# Shaping a minibinder for a DUF469 domain-containing protein

The binder covers a glycine-rich strand on the target, a DUF469 domain-containing protein from Burkholderiales, along with nearby aromatic side chains and the face of an acidic helix.

Target sequence: MSKQRSRRQRKKLHIGEFKELGFLFEATLKPGADENALIEAFLVEAIDANELGFGGWATGGAVEKFGRGSMTEEQRQTVLNWLVARPEITTLSATGLIDMWYSTSAGEHFAAIKPA

Starting binder, 94 residues: MIKEEVKEYFKEFSKILYELIKEENLKVDVDLDIKKEKIGKDDIVEIYISYIKTGELKTRKLSMTYRPKRKKIDRNPELNADLALDELKKELSQ

This is the structural model for those sequences.
């Protein structure tokens, strides 16, 4: 099987040089935390401010670059530092940068960022 | 007002999530609804996932950034459906 996909096919499928890296996180919140307020602040201050995209909940989800391409490790640290600083978050764990198109959460490795 | 690309996203997300629930043999019926809000300078698409657990209605809100001028919702529906499945499994195991 020596067929090579064209550059256009690799771009359409988001593979090879066109893979898109992002990360997943999971968080627990203090009892009574206002989840809606947290997610709104997160979307404005951590996601939109850094030209990133998000899908998930106040307790976790996926962060990626908006549009084509990969987010950087510096951007990942910026988002994680924002989350760590939130007093309503009691624990936080996250993956490294992983393939946002073909990875699943079932096989990813989460490292503790803000332990209990 | 929900744009057509948002409706198509919801249709694809819903199809994939229901398939995953069936494939995983999860004993749960979910009801899905979609809403768009403006938060900061971005539109946010919200999918509400409702189900019954121990006789009580539970609802989770999945939020996604949406760029209407680019006609793009961040995160593909397959990846979001996988994350929604994982959240459901977590909730059902508690």

The binder's third strand pairs with the target strand at Phe54 and Gly56, while its first two strands meet the acidic helix. Each step makes one mutation in the working design, the best variant so far. All structures and outcomes here express a computer model's view of the interface, and none is a laboratory measurement.

## Step 1: D42R

What happens when Asp42, on the binder's second strand, becomes arginine?

Prediction: Predicted affinity rises, and D42R enters the working design. The aspartate sits close to another negative charge, target Asp48. Arginine forms a salt bridge with that residue, rests against target Phe66 and hydrogen-bonds to the backbone of target Leu52. Turning repulsion into attraction probably accounts for the gain.

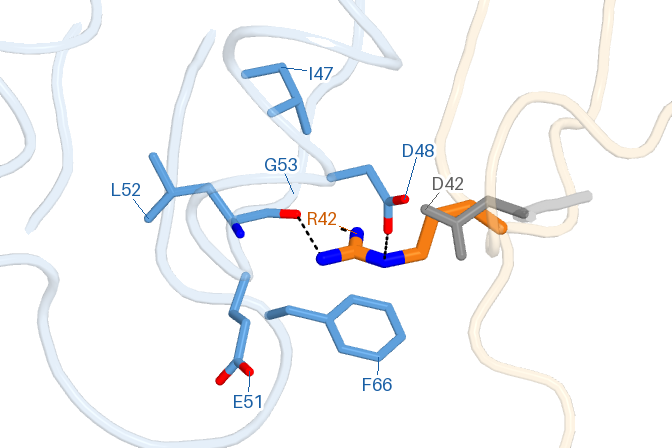
D42R, with the old side chain in gray, the new one in orange, and target residues including Asp48, Leu52 and Phe66 in blue. These views use one predicted model apiece and draw its polar contacts as dashes; only those that persist from model to model count as bonds in the text.

## Step 2: I44W

How does tryptophan fare in place of Ile44 on the same binder strand?

Prediction: The variant scores about level with the working design, so Ile44 stays. Isoleucine touches target Leu43, and tryptophan extends that contact to target Ile47 and Phe54. Covering more of this hydrophobic patch brings no evident benefit.

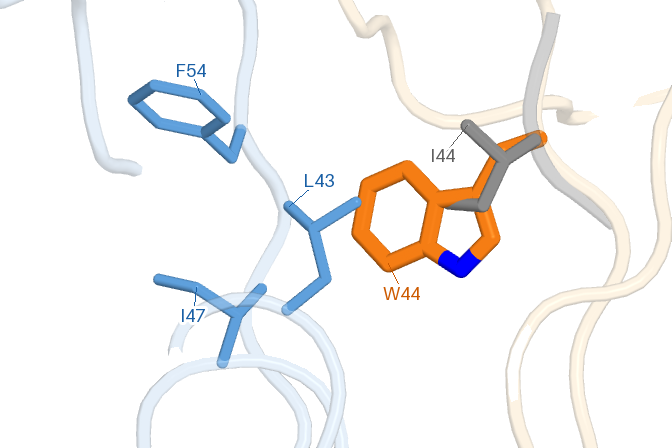
I44W beside target Leu43, Ile47 and Phe54.

## Step 3: T65Y

What if tyrosine replaces Thr65 on the binder's third strand?

Prediction: Predicted affinity falls sharply, and Thr65 is kept. Threonine lies against target Gly53 and pairs backbone to backbone with target Phe54, whose main chain also hydrogen-bonds to its hydroxyl. The tyrosine variant cannot be placed reliably on the target, perhaps because the ring is too large for such close pairing.

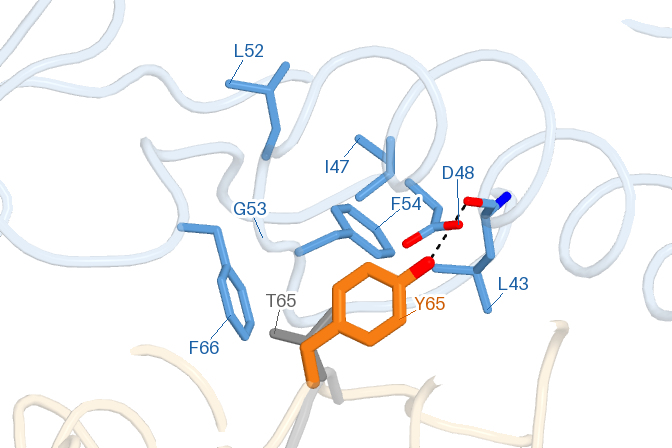
T65Y with nearby target residues, including Gly53, Phe54 and Phe66.

## Step 4: T65I

How does isoleucine compare with threonine at binder position 65?

Prediction: It scores far below the working design and is set aside. No dependable bound structure emerges. Isoleucine is branched like threonine but lacks the hydroxyl that bonds to the backbone of target Phe54, which suggests that branching alone is insufficient.

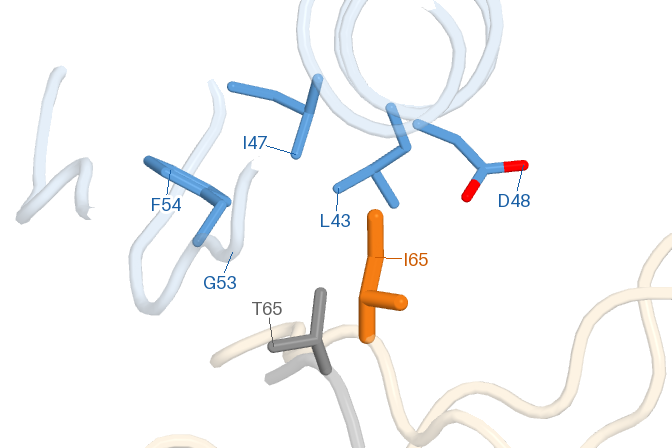
T65I near target Ile47, Gly53 and Phe54.

## Step 5: R75F

What does phenylalanine do in place of Arg75, in the loop after the binder's fourth strand?

Prediction: This is a far poorer predicted binder, so the mutation is dropped. Arginine rests on target Gly55 and Ala62, whereas the variant has no clear binding position. A broad, rigid ring may fit this spot less readily than a flexible chain.

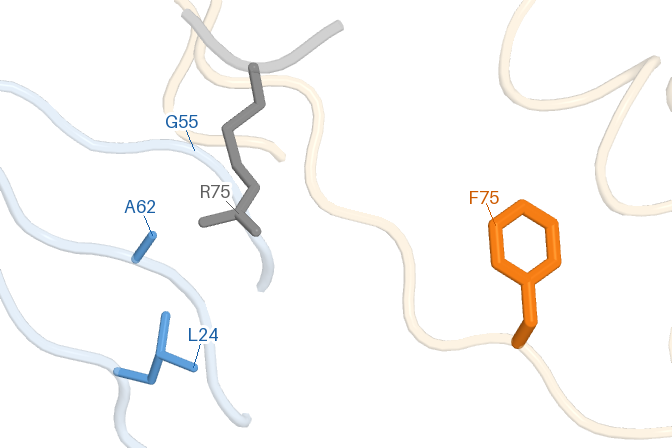
R75F laid onto the earlier design's pose, with target Leu24, Gly55 and Ala62.

## Step 6: R75V

And if binder Arg75 becomes valine?

Prediction: The variant is predicted to bind much worse and is not kept. Its placement is too uncertain to show what becomes of the contacts with target Gly55 and Ala62. Valine is small, so bulk alone is an unlikely cause, but its branching next to the backbone may not suit the loop.

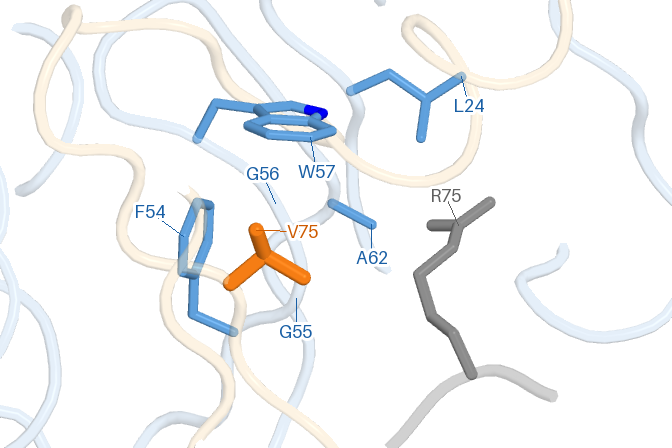
R75V overlaid on the earlier pose, near target Gly55, Trp57 and Ala62.

## Step 7: R60I

What follows from exchanging Arg60, on the binder's third strand, for isoleucine?

Prediction: Predicted affinity falls, and Arg60 remains. Arginine forms a salt bridge with target Glu35 and lies against target Trp57. Isoleucine has no charge and only grazes the tryptophan. A new contact between binder Arg70 and target Arg68 apparently cannot make up for those losses.

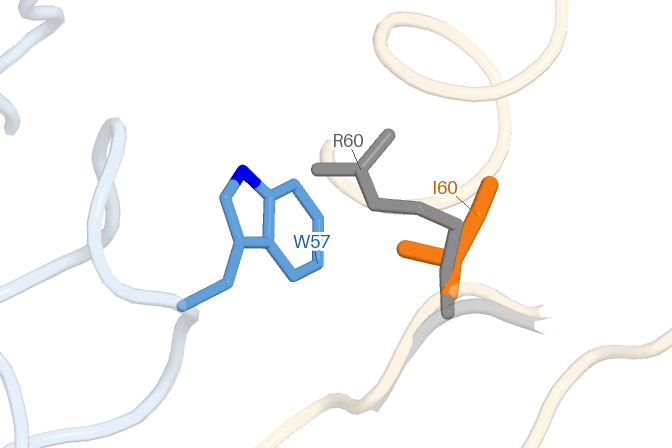
R60I beside target Trp57, with the old binder laid onto the new pose.

## Step 8: D74S

How does the design respond to serine in place of Asp74 on the binder's fourth strand?

Prediction: It is predicted to bind better, and D74S is carried forward. Aspartate puts a negative charge near target Glu64, while neutral serine hydrogen-bonds to that glutamate. The exchange seems to outweigh the loss of the bond between binder Arg42 and the backbone of target Leu52.

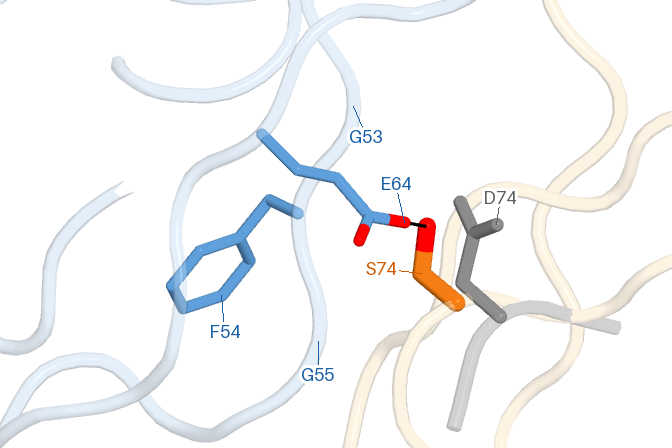
D74S with target Gly53, Phe54, Gly55 and Glu64.

## Step 9: T65E

What is the effect of changing binder Thr65 to glutamate?

Prediction: The variant scores far below the working design, which retains Thr65. Threonine now touches target Phe66 as well as Gly53 and still bonds to Phe54, but glutamate yields no trustworthy complex. Together with tyrosine and isoleucine, this points to a need for a compact side chain with a hydroxyl near the backbone.

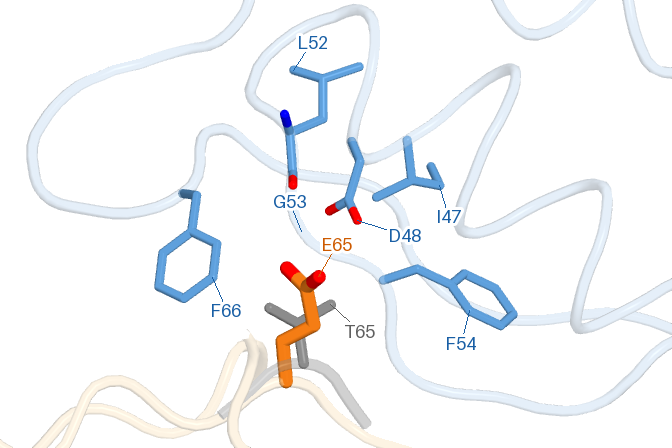
T65E among target residues including Asp48, Gly53, Phe54 and Phe66.

## Step 10: A84T

What if Ala84, in the binder's second helix, becomes threonine?

Prediction: Predicted affinity falls steeply, so alanine stays. Its methyl group sits against target Trp57, and with threonine the binder's position becomes uncertain. There may be too little room beside the tryptophan for a branched, polar side chain, and threonine is also less favorable in helices.

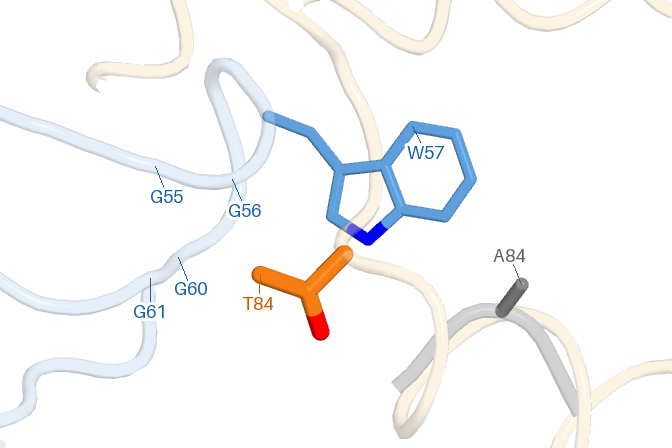
A84T superimposed on the earlier pose, near target Gly56, Trp57 and Gly61.

## Step 11: S74A

How does alanine perform in place of binder Ser74?

Prediction: It makes a poorer predicted binder, and Ser74 is retained. Alanine nestles against target Gly53 and Phe54 but cannot form serine's hydrogen bond to target Glu64. Since the side chains differ only by a hydroxyl, that bond probably contributes in its own right.

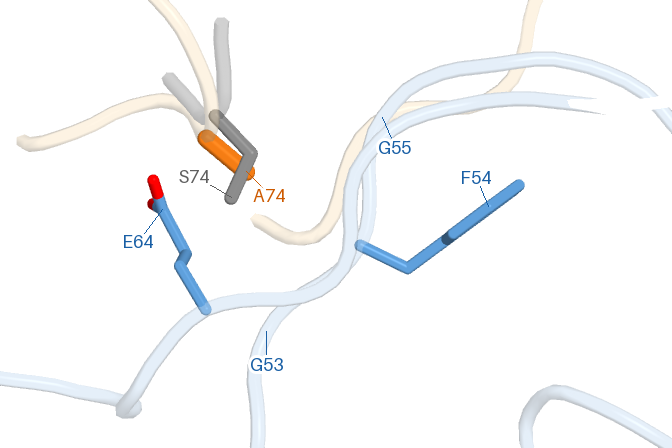
S74A next to target Gly53, Phe54 and Glu64.

## Step 12: R67N

What comes of replacing Arg67, on the binder's third strand, with asparagine?

Prediction: The variant scores above the working design and takes its place. Both side chains touch target Phe66, but asparagine also hydrogen-bonds to its backbone. Elsewhere, binder Arg42 regains its bond to target Leu52, and binder Arg70 gains a salt bridge with target Glu20 and contact with Gly67, while binder Arg60 loses a hydrogen bond to target Thr59. The short amide may help both directly and through these shifts.

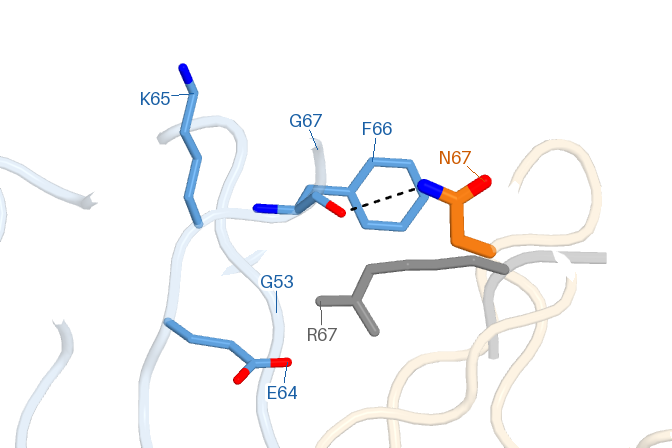
R67N alongside target Lys65, Phe66 and Gly67.

## Step 13: R75P

What happens with proline in place of Arg75 in the binder's loop?

Prediction: Predicted affinity rises, and R75P joins the working design. Arginine at this stage touches only target Ala62, while proline meets both Gly55 and Ala62. Binder Ser74 settles against target Gly53 and Glu64, and binder Asn76 hydrogen-bonds to the backbone of target Met100, though binder Leu83 leaves target Trp57. Proline may hold the loop in a fitting shape that phenylalanine and valine do not favor.

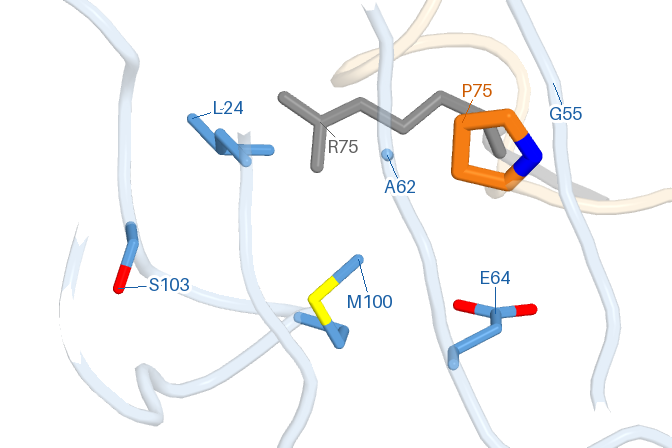
R75P with target residues including Gly55, Ala62, Glu64 and Met100.

## Step 14: K61L

How does leucine fare in place of Lys61 on the binder's third strand?

Prediction: The variant is predicted to bind far worse, so Lys61 stays. Lysine hydrogen-bonds to target Asn36, which leucine's side chain cannot do. That loss may matter, although without a reliable model of the complex the size of the drop is unexplained.

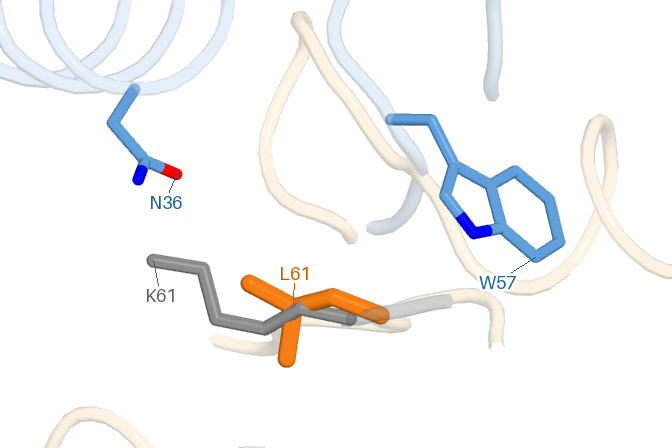
K61L laid onto the earlier pose, beside target Asn36 and Trp57.

## Step 15: R60E

What does reversing the charge of binder Arg60 with glutamate do?

Prediction: It gives a much poorer predicted binder and is discarded. In the working design arginine leans on target Trp57, while the variant finds no convincing placement. Glutamate may be repelled by target Glu35, arginine's earlier salt-bridge partner, and like isoleucine it may cover the tryptophan less well.

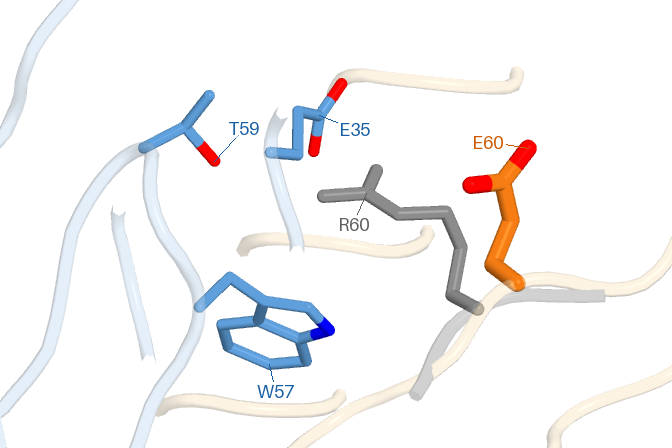
R60E overlaid on the earlier pose, with target Glu35, Trp57 and Thr59.

## Step 16: S63L

What if Ser63, midway along the binder's third strand, becomes leucine?

Prediction: Predicted affinity falls a long way, and serine is kept. Ser63 pairs through its backbone with target Gly56. With leucine, the binder sits differently and this position has no consistent target contact. Leucine has the same backbone groups, so its bulk is the likelier obstacle to pairing.

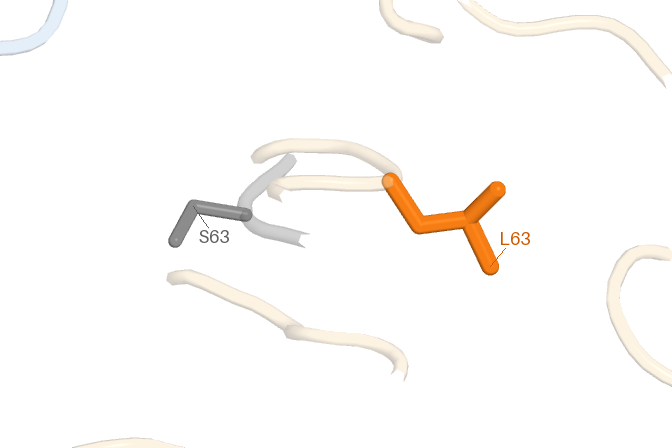
S63L with the old binder laid onto the new pose and no target residue close enough to draw.

## Step 17: P75F

How does phenylalanine compare with proline at binder position 75?

Prediction: It scores far below the working design, leaving Pro75 in place. Proline fits against target Gly55 and Ala62, whereas the variant's bound arrangement is unresolved. The result echoes R75F and suggests that this site accommodates an aromatic ring poorly.

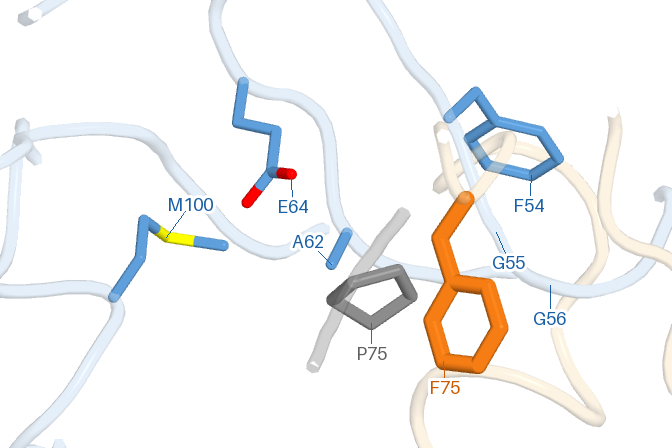
P75F superimposed on the earlier pose, near target Gly55, Ala62 and Met100.

## The resulting design

The best design of the series carries D42R, R67N, D74S and R75P. It is predicted to bind far better than the start, and its interface is modelled with confidence.

Final sequence: MIKEEVKEYFKEFSKILYELIKEENLKVDVDLDIKKEKIGKRDIVEIYISYIKTGELKTRKLSMTYNPKRKKISPNPELNADLALDELKKELSQ

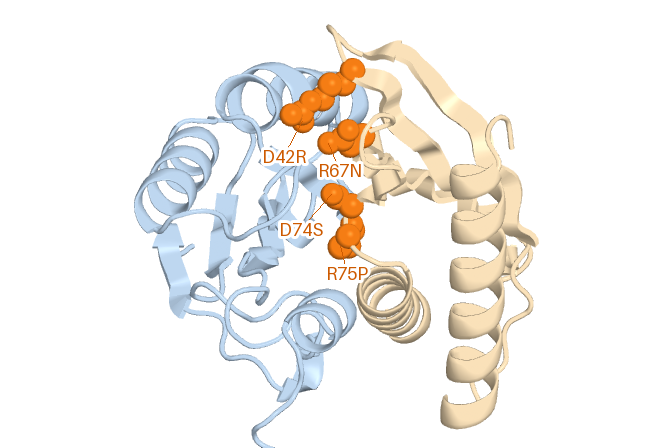
The whole final complex, with the target in pale blue, the binder in pale orange and the side chains that differ from the start as orange spheres.

## What does this target want from a binder?

The predictions favor close strand pairing, with binder Ser63 and Thr65 bonded to target Gly56 and Phe54. Both positions appear to need small side chains, with a hydroxyl at 65. Against target Trp57, they favor the binder's long Arg60 and small Ala84.

Around this core, the preferred binder residues complement the target's polar groups: Arg42 for target Asp48, Ser74 for target Glu64, Lys61 for target Asn36, and Asn67 for the backbone of target Phe66. Proline is the favored residue among those tried at binder position 75, over target Gly55 and Ala62.

The predictions argue against acidic side chains at binder positions 42, 60, 65 and 74, larger ones at 63, 65 and 84, aliphatic replacements at 60 and 61, and phenylalanine or valine at 75. Extra hydrophobic bulk at 44 brings no clear gain, so the advice is to match charges, supply hydrogen bonds and keep side chains compact where the two backbones meet.